Changes to a minibinder against PhnH

The target, the phosphonate C-P lyase system protein PhnH from Alphaproteobacteria: MEMIVPPRPDAGETRDNQTFEALMWAMSRPGKVYEIAEPGLLSVAMTLVDIEMQVYCDDSALAEAISRTGACKAAADEAGYLFVAGDPMPAIRTADPGTALYPDNGATIVIAASISGGPRLQLTGPGIMTTIEASPDLPLAFWVERARRSAYPAGLDLIIVEERRVIALPRSTQVEVL

The starting 72-residue binder: REKLFSELEEFFDTLKGFFRKLAEKYGISEKELQRLLFEKMKSLFEDMKDNGIITEEEFEELMDYLKERINQ

Co-folded model of the target and the binder:
Amino acid sequence: MEMIVPPRPDAGETRDNQTFEALMWAMSRPGKVYEIAEPGLLSVAMTLVDIEMQVYCDDSALAEAISRTGACKAAADEAGYLFVAGDPMPAIRTADPGTALYPDNGATIVIAASISGGPRLQLTGPGIMTTIEASPDLPLAFWVERARRSAYPAGLDLIIVEERRVIALPRSTQVEVL
Amino acid sequence: REKLFSELEEFFDTLKGFFRKLAEKYGISEKELQRLLFEKMKSLFEDMKDNGIITEEEFEELMDYLKERINQ
Repeated sequence: MEMIVPPRPDAGETRDNQTFEALMWAMSRPGKVYEIAEPGLLSVAMTLVDIEMQVYCDDSALAEAISRTGACKAAADEAGYLFVAGDPMPAIRTADPGTALYPDNGATIVIAASISGGPRLQLTGPGIMTTIEASPDLPLAFWVERARRSAYPAGLDLIIVEERRVIALPRSTQVEVL
Repeated sequence: REKLFSELEEFFDTLKGFFRKLAEKYGISEKELQRLLFEKMKSLFEDMKDNGIITEEEFEELMDYLKERINQ
């Protein structure tokens, strides 16, 4: 679909608009690759995180950068956003998936990982026409645990970031390891 | 039919929650938030119809549902 591009704002505004638009599209079209304005987990954090939000981060330098926004450091089981630079297993095991009554309280886990080279997945569910394949470089155990933590309508939302590329898997996305 | 709408309702709630967090940060009005969600979902339903995944009747029902849901 071709879009008419509006007049360009200044560089800072352009960066923020491009990244949050990419993240909204990624969540709306699970498994499809979208491009953010600036690379890396910090760029995504700066777009998503706001003052007084409860945020977990497994990297001390990134945690400090995030805290300068006014966000509150939180334990993995209390955070609304989890930023993972290293091993994703602690986060997927401990993040709050919400409840059937309050599924929107479920956390979003943002992971720095290659979007290719991992186990091959077949994705289905809302936002996906029929099926889409993805192979983010996360261990098989991660996908087993995500499935275990899912209980309609509750579950964990996932964003995977590799440099300027992102894919998202909201809790509604069904994952089959091929 | 009821399963399709149930799954889409869960998805709407997910997107709405995610979009609202962003809207609060960037000072985006509730009306603009509704427009953004509407556009993303309408585009999906159009693609599904054009590819034969849903019928024209199902498309109209989904569009009516979307309008009701978003404007609440």

The binder laid two helices across a largely hydrophobic site formed by target F20, L23, M24, M27 and L48, bordered by R29 and the G125–T130 loop. All structures, and all verdicts on binding, came from computation rather than measurement. Each mutant was made from the working design, the best so far, and compared with it.

1. Binder D47→F replaced a second-helix aspartate lying against target M129. Given this change, the binder was predicted to bind far worse. The ring still touched M129, while binder T14 lost target R171. Those contacts hardly explained so large a drop.

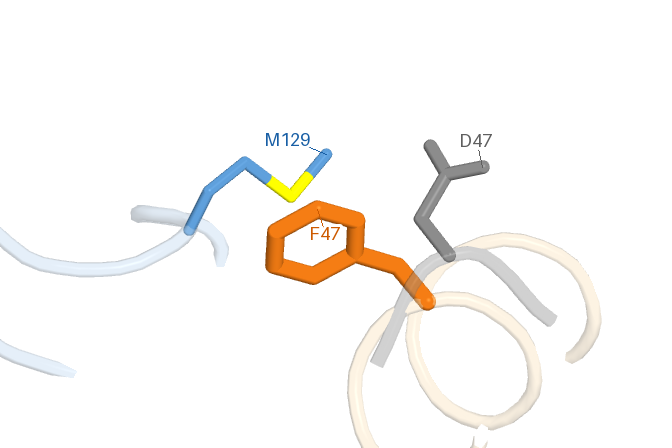
D47→F beside target M129, with the old side chain gray, the new one orange and target residues blue. These views use one predicted model apiece and draw its polar contacts as dashes; the discussion ignores those that don't recur across predictions.

2. Binder K40→R changed a second-helix lysine that formed a salt bridge with target E21 and touched M24, W25, S28 and R29. The expectation was that binding would stay about the same. Arginine lost M24 but kept the bridge, suggesting that either long, positive side chain would serve.

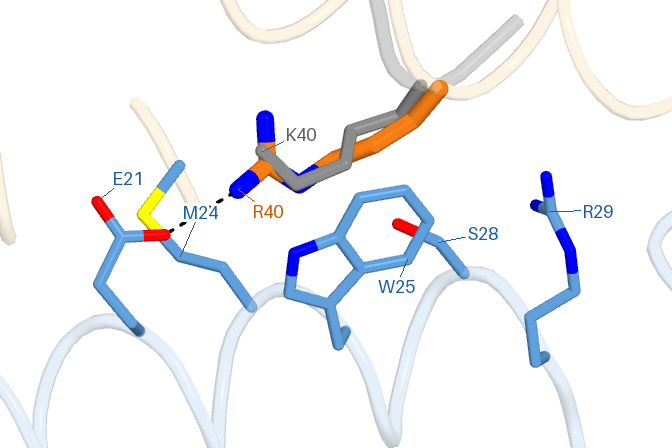
K40→R with target E21, M24, W25, S28 and R29.

3. Binder L44→V shortened a second-helix leucine resting on target R29 and G127. It was likely on par with the working design. Valine reached only G127, so leucine's contact with R29 seemed dispensable.

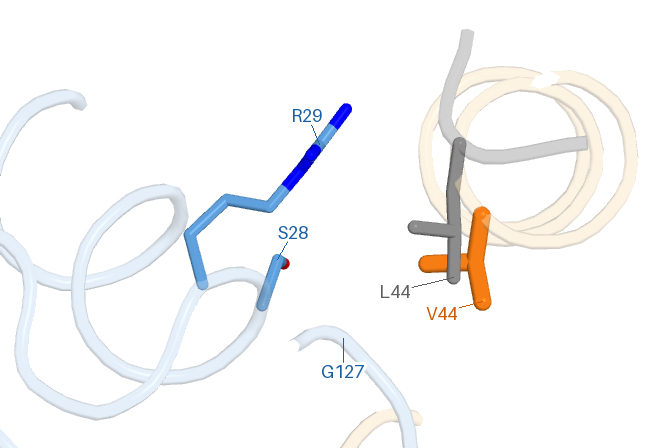
L44→V with target S28, R29 and G127.

4. Binder F11→H exchanged a first-helix ring nestled among target S28, P126, G127 and P170. In the model, this left the binder better at binding. Histidine gave up P170, kept the other three contacts and hydrogen-bonded to the S28 backbone, probably satisfying a polar group that phenylalanine could only cover. This became the working design.

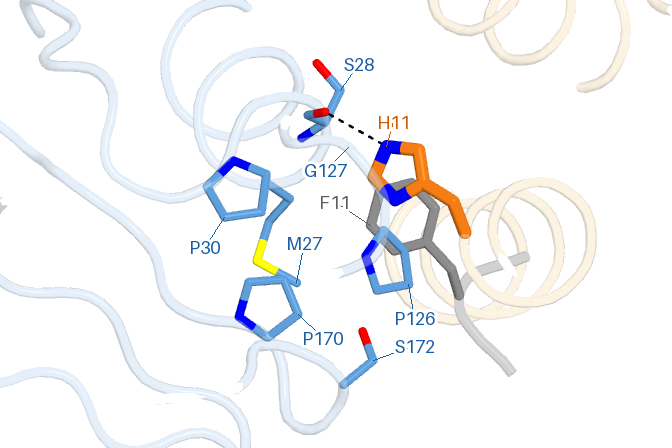
F11→H with target S28, P126, G127 and P170.

5. Binder T14→I/G17→S/I28→L/S43→D came together. On the first helix, T14 had touched target P170 and G17 had no regular partner; loop residue I28 lay on target F20, and second-helix S43 touched target W25 and hydrogen-bonded to R29. The predicted grip tightened. I14 spread over target Y152, P170, R171 and S172, S17 hydrogen-bonded to target D104, L28 stayed on F20, and D43 formed a salt bridge with R29. Broader packing and charge pairing were both plausible contributors, but no single change could be credited. All four were carried forward.

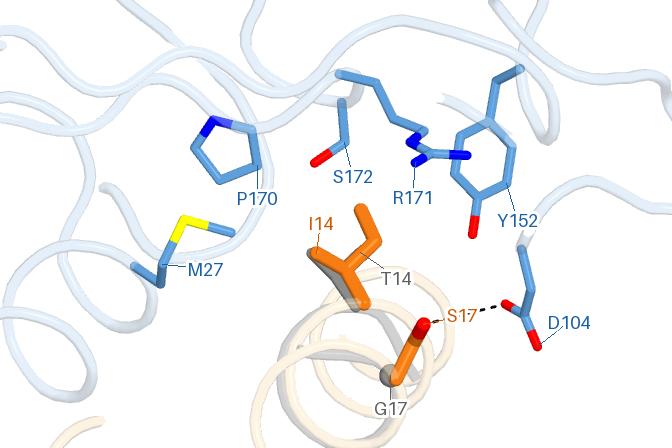
T14→I/G17→S with target D104, Y152, P170, R171 and S172.

6. Binder K40→L removed the lysine that paired with target E21 and lay across M24, W25 and S28. With it, the binder was expected to bind worse. Leucine touched only W25. Since arginine had been tolerated, the likely loss was positive charge, reach or both.

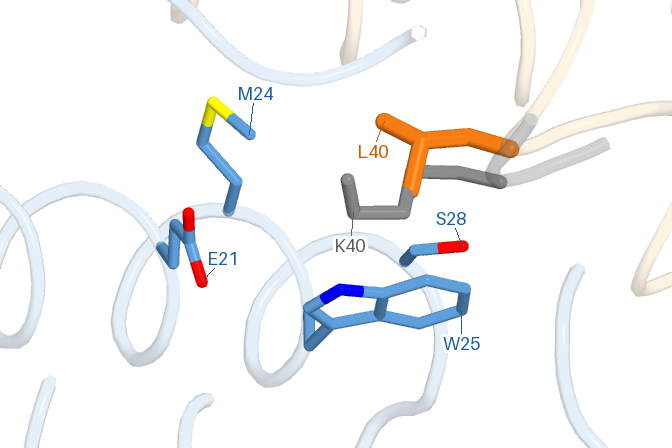
K40→L with target E21, M24, W25 and S28.

7. Binder L44→K put a charge where leucine had met target R29 and G127. The prediction was much weaker binding. The complex could not be modelled reliably, leaving no new contacts to read. A partly buried positive charge beside R29 would plausibly be costly.

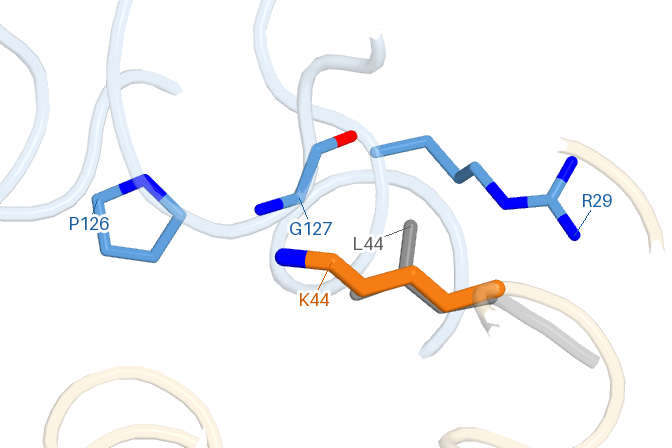
L44→K with target R29, P126 and G127.

8. Binder L44→W enlarged that same leucine on target R29 and G127. This was likely a better binder than the working design. Tryptophan retained both contacts, added target P126 and I128, and hydrogen-bonded to the I128 backbone; binder I53 also settled against target M129 and T130. The indole apparently offered the loop both a broad face and a hydrogen-bond donor, which neither leucine nor valine could. The change was kept.

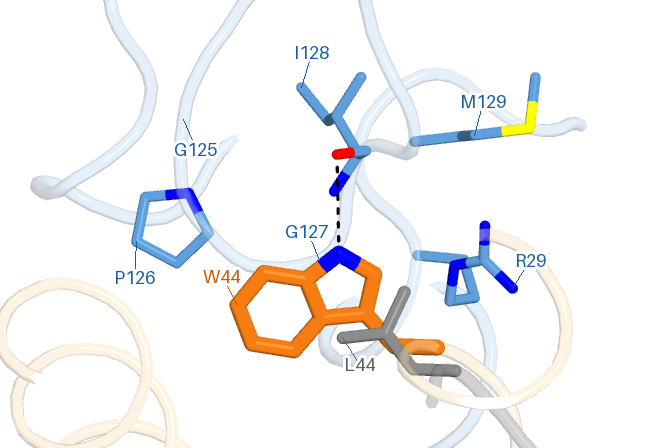
L44→W with target R29, P126, G127 and I128.

9. Binder G27→W changed a glycine between the first two helices that had no regular target partner. In the model, binding came out no better or worse. Tryptophan found no lasting contact either, so its bulk presumably went unused. Elsewhere, binder E32 paired with target R15 while binder R35 brought a like charge near it.

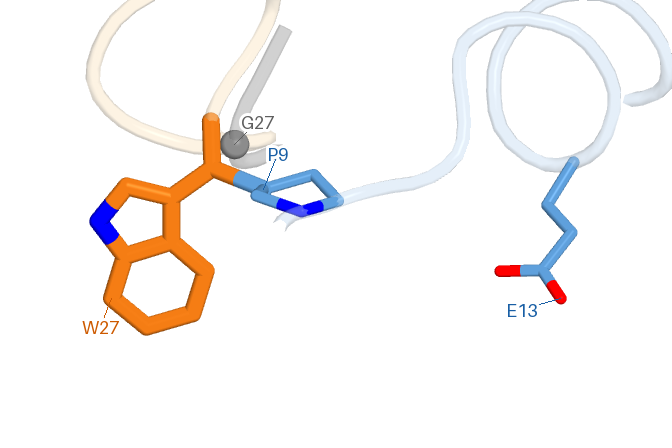
G27→W with target P9 and E13.

10. Binder D43→L replaced the aspartate that touched target W25 and paired with R29. The computed grip loosened. Leucine kept W25 but could not form the salt bridge, and binder W44 also lost R29. This suggested that position 43 needed a polar partner for the arginine.

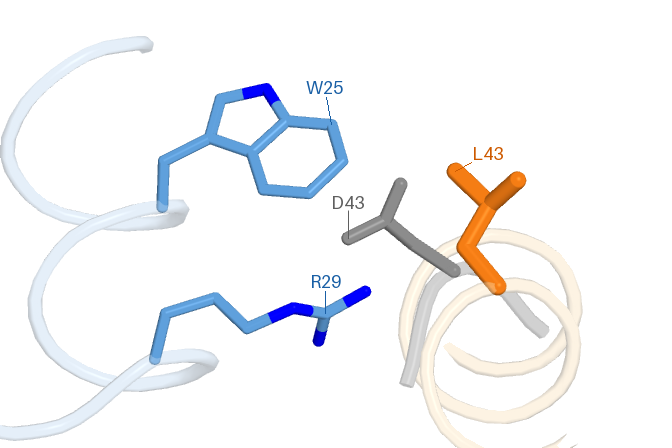
D43→L with target W25 and R29.

11. Binder E39→L changed a second-helix glutamate leaning on target W25. So altered, the binder was expected to bind no differently. Leucine only grazed W25, probably too little for its hydrophobicity to help.

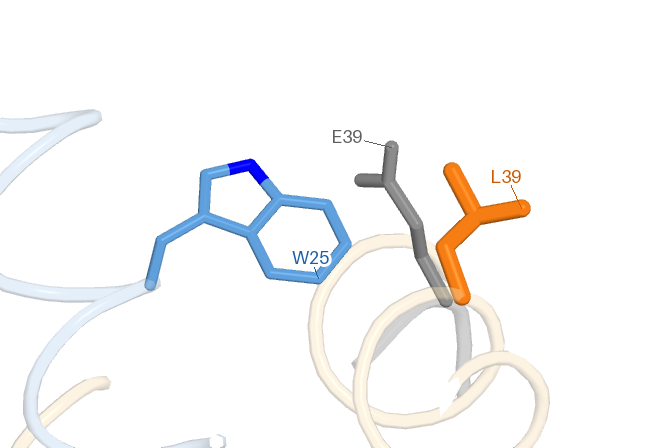
E39→L beside target W25.

12. Binder L15→S/Y26→T/L28→Y/I53→M touched both the first helix and the loops. L15 had rested on target M27 and S28, Y26 had hydrogen-bonded to the target T47 backbone, L28 lay on target F20, and I53 on target M129 and T130. Binding was predicted to weaken greatly. No dependable arrangement of the complex emerged. Shrinking the central L15 and shortening Y26 were reasonable suspects, but neither was tested alone.

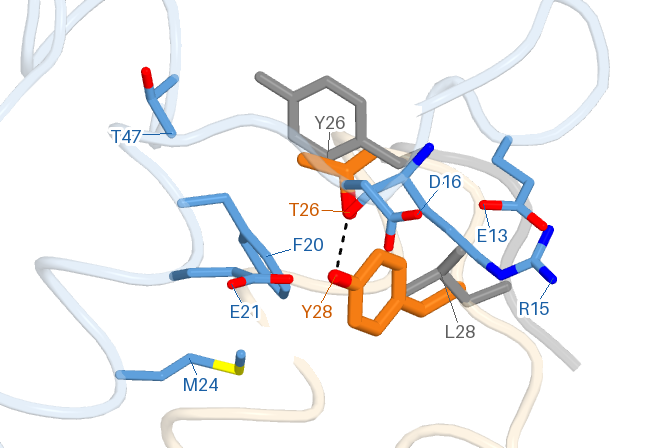
Y26→T/L28→Y with target D16, F20, M24 and T47.

13. Binder E10→D/L22→F/L28→G/E39→L were combined. In the first helix, E10 had touched target Y152, and L22 target F20 and L48; L28 also lay on F20, and E39 on target W25. The result was likely a poorer binder than the working design. D10 gained a hydrogen bond to Y152, F22 traded L48 for target T47, G28 lost F20, and L39 merely brushed W25. E39→L alone had been neutral, and disturbed packing around F20 and L48 seemed the likeliest, though unproven, cause.

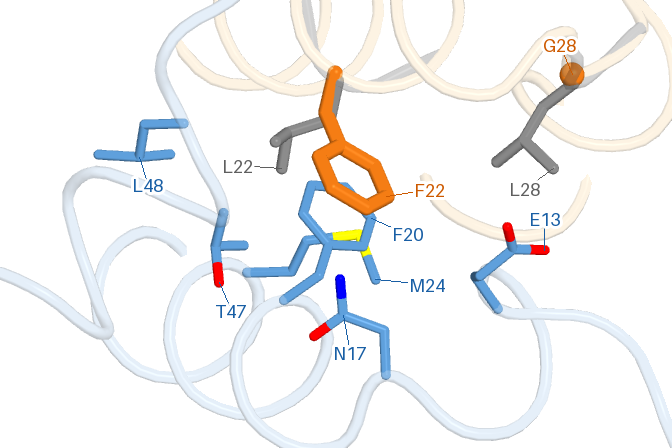
L22→F/L28→G with target F20, M24, T47 and L48.

14. Binder E10→T shortened the glutamate against target Y152. In the model, this appeared to leave binding as it was. Threonine kept Y152 and added target P126, while binder E7 lost target G125 and binder I14 lost target R171. The charge at position 10 seemed unnecessary.

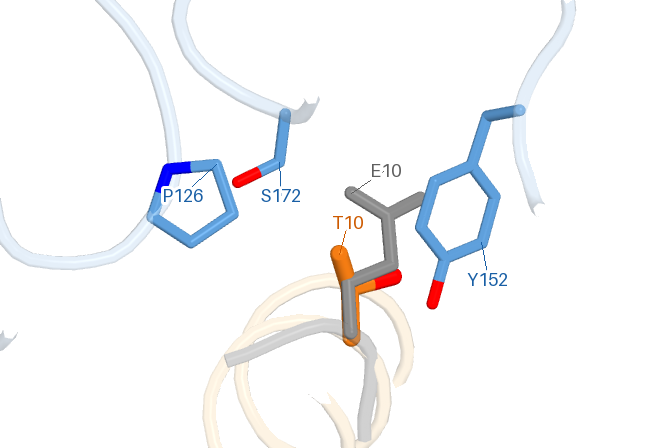
E10→T with target P126, Y152 and S172.

15. Binder L28→Y, this time alone, replaced the loop leucine on target F20. The predicted grip stayed about the same. Tyrosine kept F20 and reached target P9, suggesting room for a ring. It was therefore unlikely to have caused the drop in mutant 12 by itself.

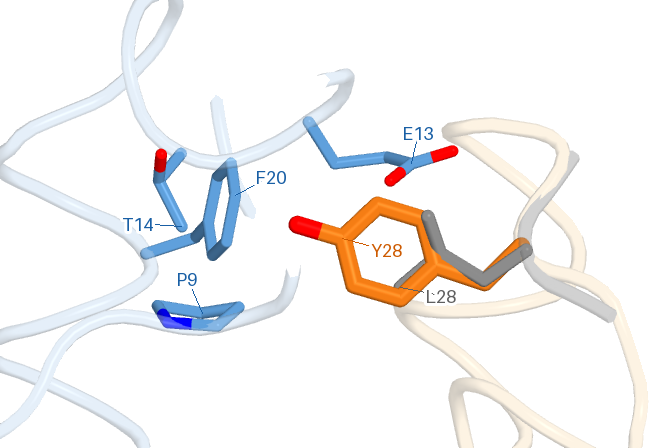
L28→Y with target P9 and F20.

16. Binder E32→D shortened a second-helix glutamate with no regular target partner. The binder was expected to bind just as before. Aspartate found no partner either, consistent with a position outside the main interface.

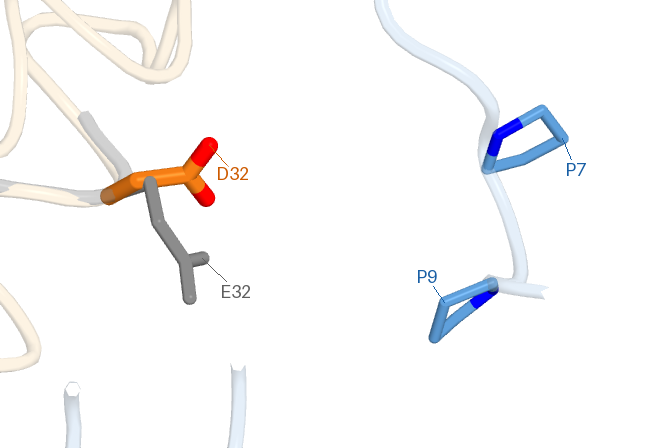
E32→D with target P7 and P9.

The best design overall was mutant 8, carrying F11→H/T14→I/G17→S/I28→L/S43→D/L44→W. It was predicted to bind far better than the start, with a confidently modelled interface.

Its sequence: REKLFSELEEHFDILKSFFRKLAEKYGLSEKELQRLLFEKMKDWFEDMKDNGIITEEEFEELMDYLKERINQ

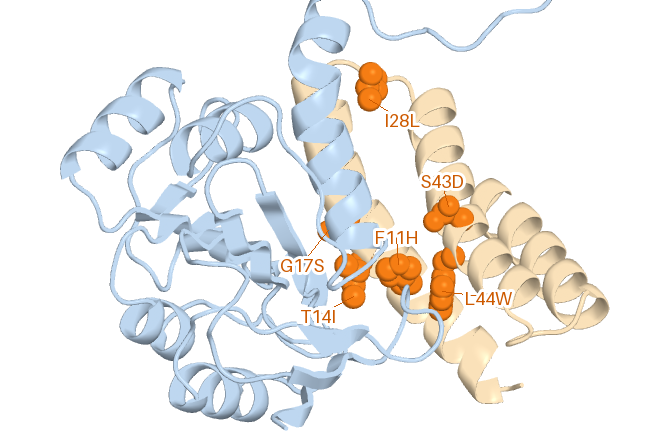
The whole final complex, with the target pale blue, the binder pale orange and side chains that differ from the start as orange spheres.

The predictions favored a hydrophobic center with well-placed polar groups around it. Binder L15, F18, F19, L22, L28 and L36 covered the patch around target F20, M24, M27 and L48, I14 covered target P170–S172, and K25 and Y26 hydrogen-bonded to the backbone around target T47. Most of these were never varied alone, so their importance was inferred from their contacts.

The clearest predicted gains came from rings that could both pack and hydrogen-bond to target backbone: histidine at binder position 11 for S28, and tryptophan at 44 for I128. The models also favored aspartate at binder 43 facing target R29, and lysine or arginine at 40, although the bridge to target E21 was not a consistent feature of the final model. Binder positions 10, 27, 32 and 39 tolerated the single changes tried, and 28 accepted tyrosine. The predictions argued against lysine at 44, leucine at 40 or 43, phenylalanine at 47 and, less certainly, stripping side chains from the hydrophobic center.